# An antibody Fv against the protease Prp

## The starting design

The starting design is an antibody Fv set against Prp, a ribosomal processing cysteine protease from Eubacteriales.

Target: MIDIIFYTKNDKKYSFECSGHAGYSDYGNDIVCSAVSALVINCINSINELTDSKTKLDSDDENGGYLKFEVESALSSDVSILIESLYLGLNEIKKNYNNYIDLHIEEV

Starting Fv: VH: QVKLQQSGAEFVKAGASVKLSCKTSGYLFLAGITHWVKQSPGQGLEWIGEISPLFGGANYNQKFKGKATLTVDKSSSTAYMHLNSLTSEDSAVYYCTSFFLLLFSWGQGTTVTVSS VL: DIELTQSPLSLPVSLGDQASISCTSSQSLLFGIGLNALHWYLQKPGQSPKLLIYTASNRDSGVPDRFSGSGSGTDFTLKISRVEAADLGIYFCSQGLKIPPTFGGGTKLEIK

Backbone model:
């Protein structure tokens, strides 16, 4: 199961954290893992390439299986839309593959 | 076109270890799932294990637990397979594959030859 | 483990013949939304396996339309409508539905 937590301040998403764990059939896990990875990487790359925001990416480079992304600067509307776009796509994956992904929001 | 580039042939003595590499593009490496497959003469294709850089550590075929160790280096977009305590039964061609969006891409293979 | 049984093990043909290769799974390969986790590869001498058909019936990019895959559940077929010299080699089916992913024993397509 893939676990994804979005962090909010004042109801605005500014960070997310991903961790994965095998526990389902290989094919279903591989499909969901690939889809989630594509959306997450696209979101991170879009913020870094298309906006002026300062960001922090924290990951387990040796073992994999963990990633945390955070916007350190003030949230612009374009960054906010990109993070909401990620949430929207992940929520659609969850609707169709609910046994493979947990999606949470946590206000800080 | 996705390209997986594997390290060169290995000629090693029994009891030694080898570390094989498989380099992909940065996007496919992170988004995809790297699998490793063994092809022995007369035994066909055997799945060794898989590794996902983002979401899962390594999963292994029970047959290869203790023989193979899978790791990644995200900065170089490279997956590795370490084979320990080599015997003549480990002489084979080893492939890496990448699974992304229902498709598998294969590396060119690395031949490992173990001498007594 | 899910066993994949290919038939025949050797298939001698003349160029231009039709060819048909069977793959039978010990368990259903049907996944979720109607996909079958069954793939077909061709391996030519000295080369890596190359994907031909994914999810039972979908041709990979660049694969000629003389290749077609069919079947669902446990029984799958690869057909070649007109065999060319470039089609000679060993054909494998594979499943990725369950750990460990497994492969069929291969079918050698060769000249009579």

All structures and binding effects here are computed, and none is measured. Numbering runs sequentially along each chain. H: and L: mark the binder's heavy and light chains, and unprefixed residues belong to the target.

In CDR-H2, H:Leu54 lies against Ser37, Ile41 and Leu67, while H:Phe55 reaches Ile2, Cys18, Cys33, Val36 and Ser37. CDR-H1 follows the helix around Ser37, and CDR-H3 and the light chain gather around Tyr27.

## CDR-L3 and CDR-H1

The first candidate, L:p.Lys98Arg in CDR-L3, leaves predicted binding about the same. Neither positively charged side chain holds a steady contact with the target, and the starting design stays.

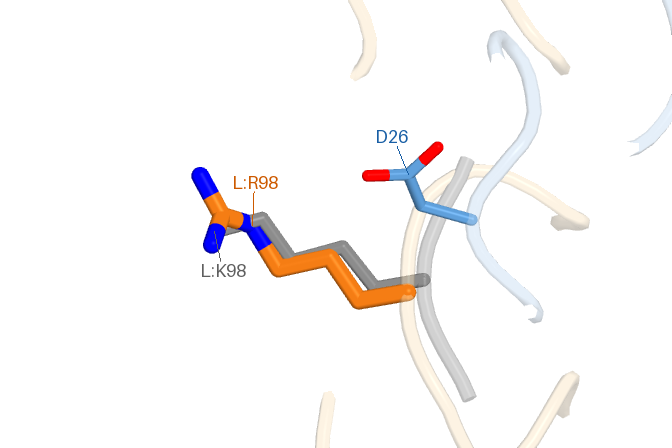
L:p.Lys98Arg near Asp26, with the old side chain gray, the new one orange and target residues blue. The close-ups each come from a single predicted structure, whose polar contacts are dashed; only those that persist from model to model count as bonds in the text.

With H:p.Ala31Glu in CDR-H1, predicted affinity falls. Alanine rests against Ser37, whereas the glutamate candidate has no reliable pose. A long, charged side chain probably fits poorly so close to the helix.

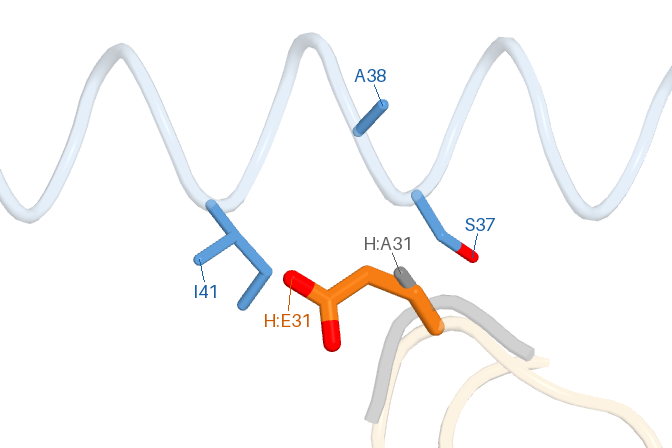
H:p.Ala31Glu beside Ser37, Ala38 and Ile41.

## Around Tyr27

Combining H:p.Leu103Pro in CDR-H3, L:p.Phe31Leu in CDR-L1 and L:p.Gly96Ala in CDR-L3 makes predicted binding far stronger. Proline meets Tyr27, where leucine had no lasting contact. L:Leu31 keeps Tyr27 and adds Asp26, giving up the phenylalanine's contacts with Gly28, Ile31 and Tyr97. L:Ala96 forms a backbone hydrogen bond with Tyr27, which glycine only grazed.

Proline and alanine restrict backbone motion and may steady the loops around this ring, though no single swap can be credited. All three carry forward in the best design so far.

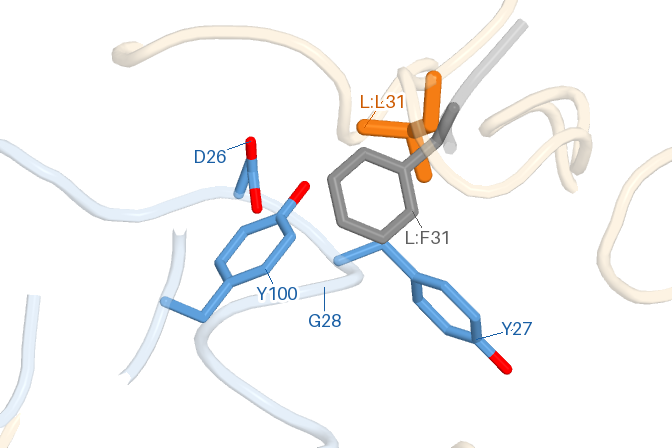
L:p.Phe31Leu near Asp26, Tyr27 and Gly28, with the old binder laid onto the new pose.

H:p.Phe99Tyr in CDR-H3 is predicted to bind far more weakly. Phenylalanine nestles against Tyr27, Asp30 and Ile31, and adding a hydroxyl leaves the pose uncertain. The site may have neither room nor a partner for that polar group.

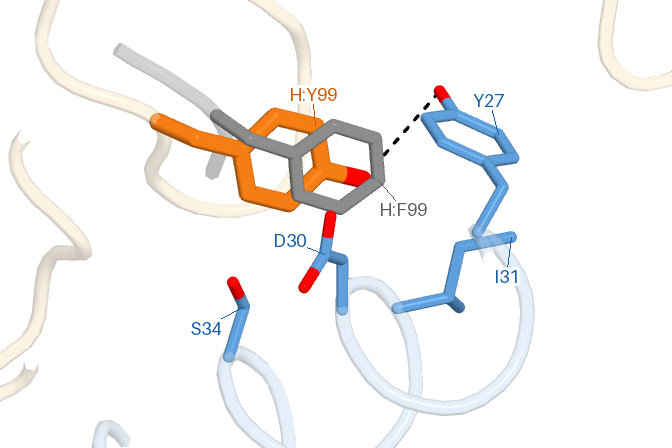
H:p.Phe99Tyr among Tyr27, Asp30, Ile31 and Ser34.

## The helix face and its flanks

The modelled interaction gets weaker with H:p.Leu30Tyr in CDR-H1. Both residues only brush Ser37 and Ile41, so the ring adds little. Elsewhere, H:Phe55 loses Tyr66 and H:Val72 no longer rests against Glu62, suggesting a small shift in seating.

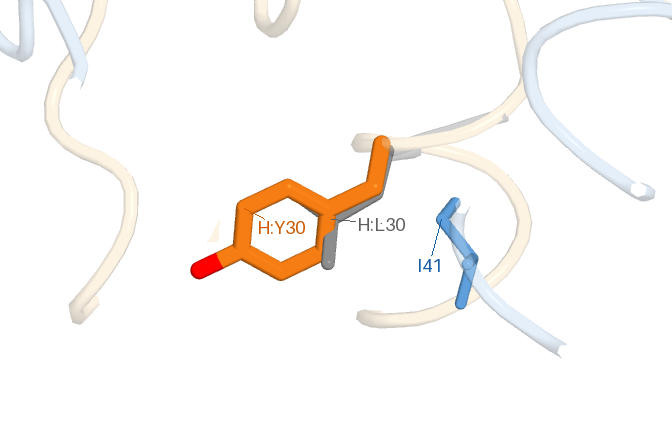
H:p.Leu30Tyr beside Ile41.

The next candidate joins H:p.Ile33Val in CDR-H1, H:p.Gly57Ala in CDR-H2 and L:p.Ile99Val in CDR-L3, and it ranks lower. The shorter H:Val33 keeps Cys33 but loses Asp30. H:Ala57 skims only Gly65, where glycine also skimmed Asn63 and Gly64, and L:Val99 retains Ser25. H:Phe55 trades Ser19 and Tyr66 for Cys33. A looser fit is plausible, but the swaps cannot be separated.

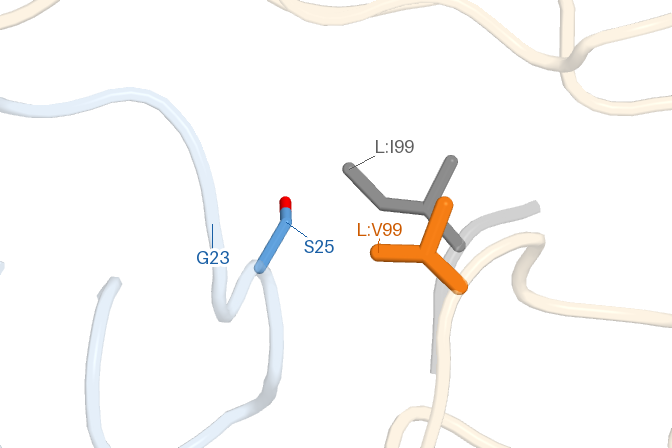
L:p.Ile99Val near Gly23 and Ser25.

Predicted binding is weaker for L:p.Tyr54Pro, in the framework. A faint contact with Tyr27 disappears, and H:Tyr27 loses Ala38. Proline may also distort the backbone leading into CDR-L2.

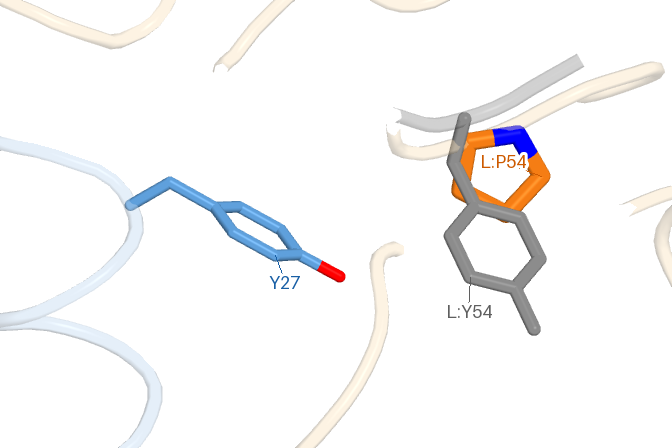
L:p.Tyr54Pro beside target Tyr27.

## The CDR-H2 pocket and CDR-L3

Predicted affinity falls with H:p.Phe55Trp in CDR-H2. Tryptophan keeps Ile2, Cys18, Val36 and Ser37, and adds hydrogen bonds to Ser37 and the Cys33 backbone. However, it gives up Ser19, Tyr66 and the backbone bond to Gly20, while H:Thr71 and H:Val72 let go of Glu62. The larger ring seems to displace the loop at a cost the new bonds do not repay.

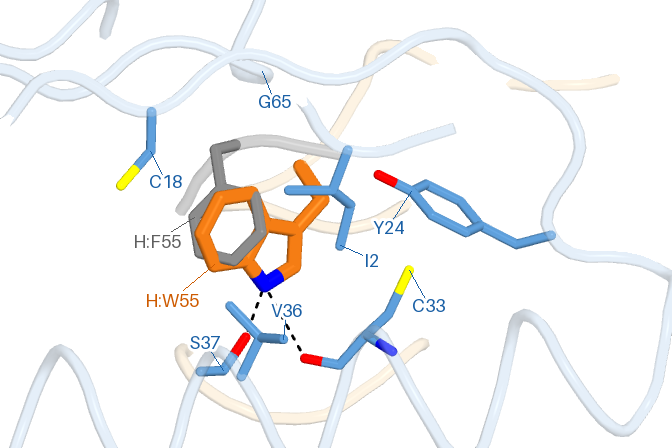
H:p.Phe55Trp among Ile2, Cys18, Cys33, Val36 and Ser37.

L:p.Lys98Arg returns on the best design so far, and predicted affinity rises. Lysine grazed Ser25, and arginine has no steady partner. Across the interface, H:Phe55, H:Gly56 and H:Gly57 gain backbone hydrogen bonds with Gly64, while H:Tyr27 loses Ala38. The swap was neutral earlier, so any benefit appears indirect and dependent on context. It is kept.

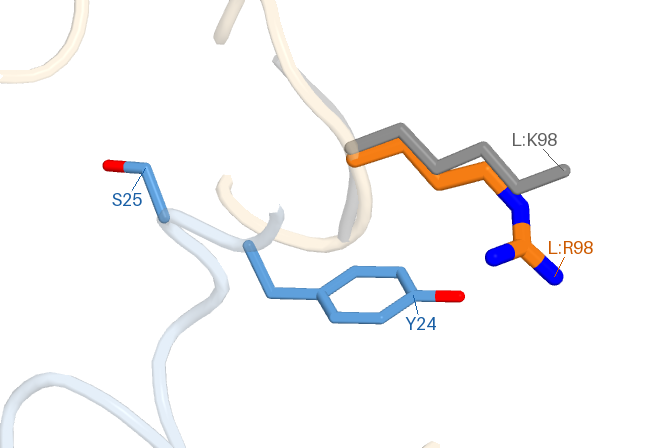
L:p.Lys98Arg near Tyr24 and Ser25.

## Ser34 and neighbouring sites

Together, H:p.Tyr27Trp in CDR-H1, H:p.Leu101Trp in CDR-H3 and L:p.Ala96Leu in CDR-L3 make the modelled interaction far weaker. Beforehand, H:Tyr27 covers Ile41, H:Leu101 fits against Ser34 and Ala35 with a backbone bond to Ser34, and L:Ala96 bonds to the Tyr27 backbone. Afterwards, no dependable pose emerges. Every swap adds bulk, so crowding is a likely cause, though its location is unclear.

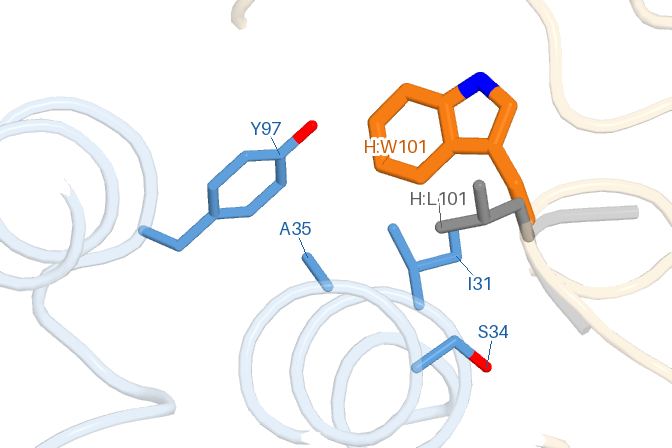
H:p.Leu101Trp near Ile31, Ser34, Ala35 and Tyr97.

A candidate with H:p.Ser52Tyr in CDR-H2, H:p.Leu101Glu in CDR-H3 and L:p.Ile99Phe in CDR-L3 ranks far lower. Serine lightly touched Cys33 and Gly64, leucine covered Ser34 and Ala35, and isoleucine met Tyr24 and Ser25. The new complex cannot be placed with confidence. Either added ring could crowd its site, or glutamate could bury a charge.

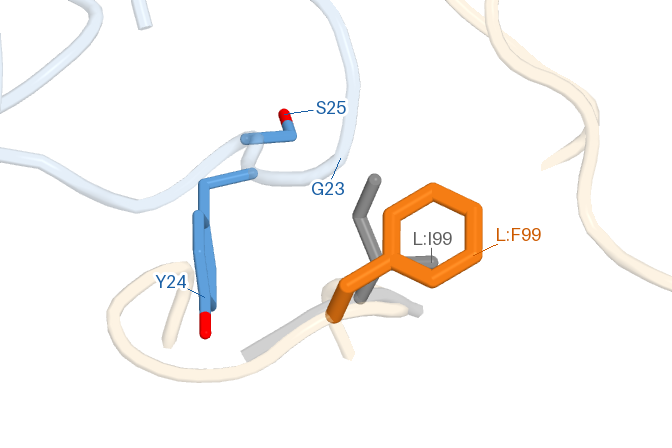
L:p.Ile99Phe near Gly23, Tyr24 and Ser25, with the variant laid onto the earlier design's pose.

## The Tyr27 and Ile31 patch

L:p.Thr55Gln in CDR-L2 leaves predicted affinity essentially unchanged. Glutamine preserves threonine's contact with Tyr27 and adds a hydrogen bond to it, and L:Ala37 also reaches that residue. The bond may merely replace one with water, and threonine stays.

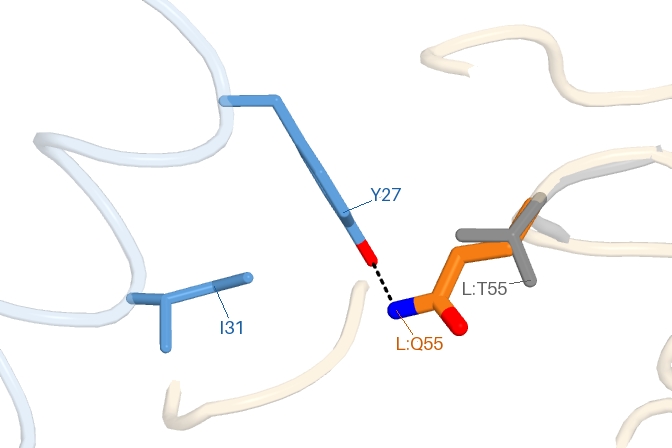
L:p.Thr55Gln beside Tyr27 and Ile31.

Predicted binding is far weaker with H:p.Phe99His in CDR-H3. Phenylalanine's fit against Tyr27, Asp30 and Ile31 gives way to an unresolved pose. Histidine is smaller and tyrosine larger, yet both are more polar, which suggests that this site needs a nonpolar ring.

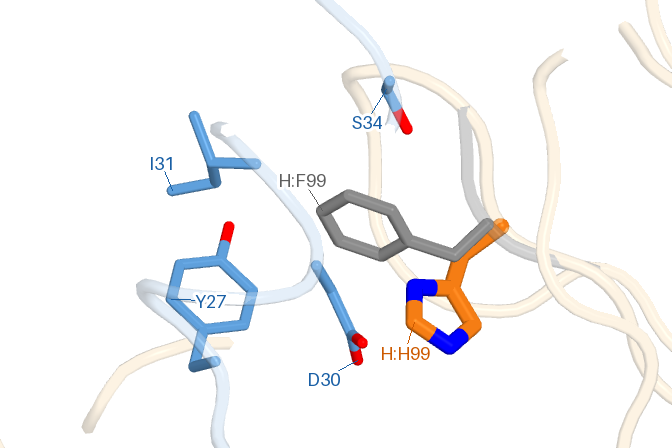
H:p.Phe99His among Tyr27, Asp30, Ile31 and Ser34.

## The loops at Asp26 and Gly64

L:p.Leu97Tyr in CDR-L3 is predicted to bind more tightly and is carried forward. Like leucine, tyrosine makes only glancing contact with Asp26. H:Phe55 gains Cys33, while L:Leu31 loses Tyr27 and L:Ile99 loses Tyr24. These contacts do not clearly explain the gain.

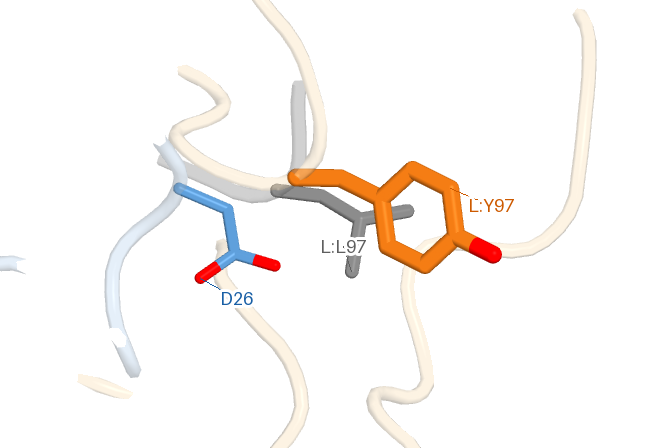
L:p.Leu97Tyr beside Asp26.

With H:p.Gly56Val in CDR-H2, plus L:p.Gly32Asp and L:p.Leu35Ile in CDR-L1, predicted affinity falls. Valine touches Cys33 but lacks glycine's backbone bond to Gly64. Aspartate brushes Asn99 where glycine had no steady contact, and isoleucine keeps leucine's contact with Tyr27. H:Leu54 loses Val40 and Leu67, and H:Leu30 loses Ile41. A branched side chain may strain the CDR-H2 turn, though that swap is not isolated.

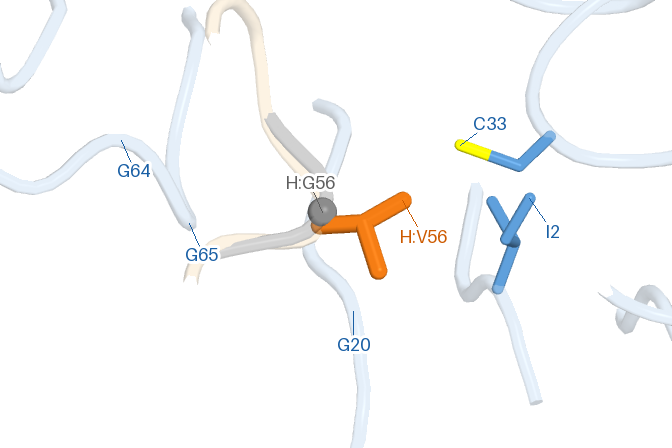
H:p.Gly56Val near Gly20, Cys33, Gly64 and Gly65.

## The resulting complex

The best design overall carries H:p.Leu103Pro, L:p.Phe31Leu, L:p.Gly96Ala, L:p.Leu97Tyr and L:p.Lys98Arg. Its predicted binding is far stronger than that of the starting design, and its interface is modelled with confidence.

Final Fv: VH: QVKLQQSGAEFVKAGASVKLSCKTSGYLFLAGITHWVKQSPGQGLEWIGEISPLFGGANYNQKFKGKATLTVDKSSSTAYMHLNSLTSEDSAVYYCTSFFLLPFSWGQGTTVTVSS VL: DIELTQSPLSLPVSLGDQASISCTSSQSLLLGIGLNALHWYLQKPGQSPKLLIYTASNRDSGVPDRFSGSGSGTDFTLKISRVEAADLGIYFCSQAYRIPPTFGGGTKLEIK

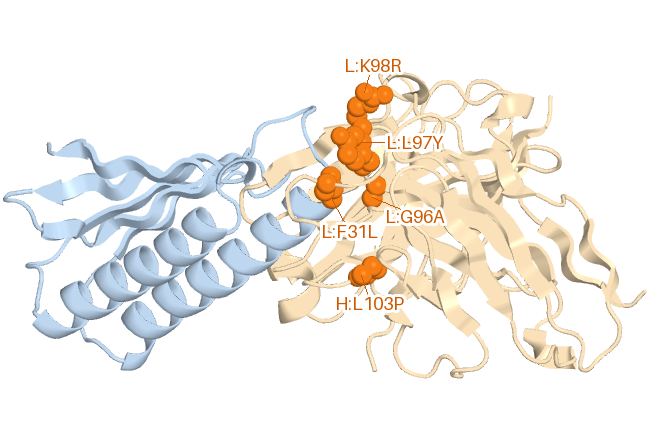
The whole final complex, with the target pale blue, the binder pale orange and side chains that differ from the start as orange spheres.

## What Prp wants from a binder

The predictions favor phenylalanine at H:99, against Tyr27, Asp30 and Ile31, and at H:55, in the pocket lined by Ile2, Cys18 and Val36. Around Tyr27, they favor the compact combination of H:Pro103 and L:Ala96, together with L:Leu31 at Asp26. L:Tyr97 and L:Arg98 help in this setting for unclear reasons.

The best model also keeps leucines at H:54 and H:101 against the helix, and glycines at H:56 and H:57 bonding to the Gly64 backbone. Support for these is less direct, since H:54 is never varied and the others change only in groups.

The predictions argue against polar rings at H:99, glutamate at H:31, larger rings at H:30 or H:55, proline at L:54, and enlarging several close contacts at once. An extra hydrogen bond alone is no assurance of tighter predicted binding.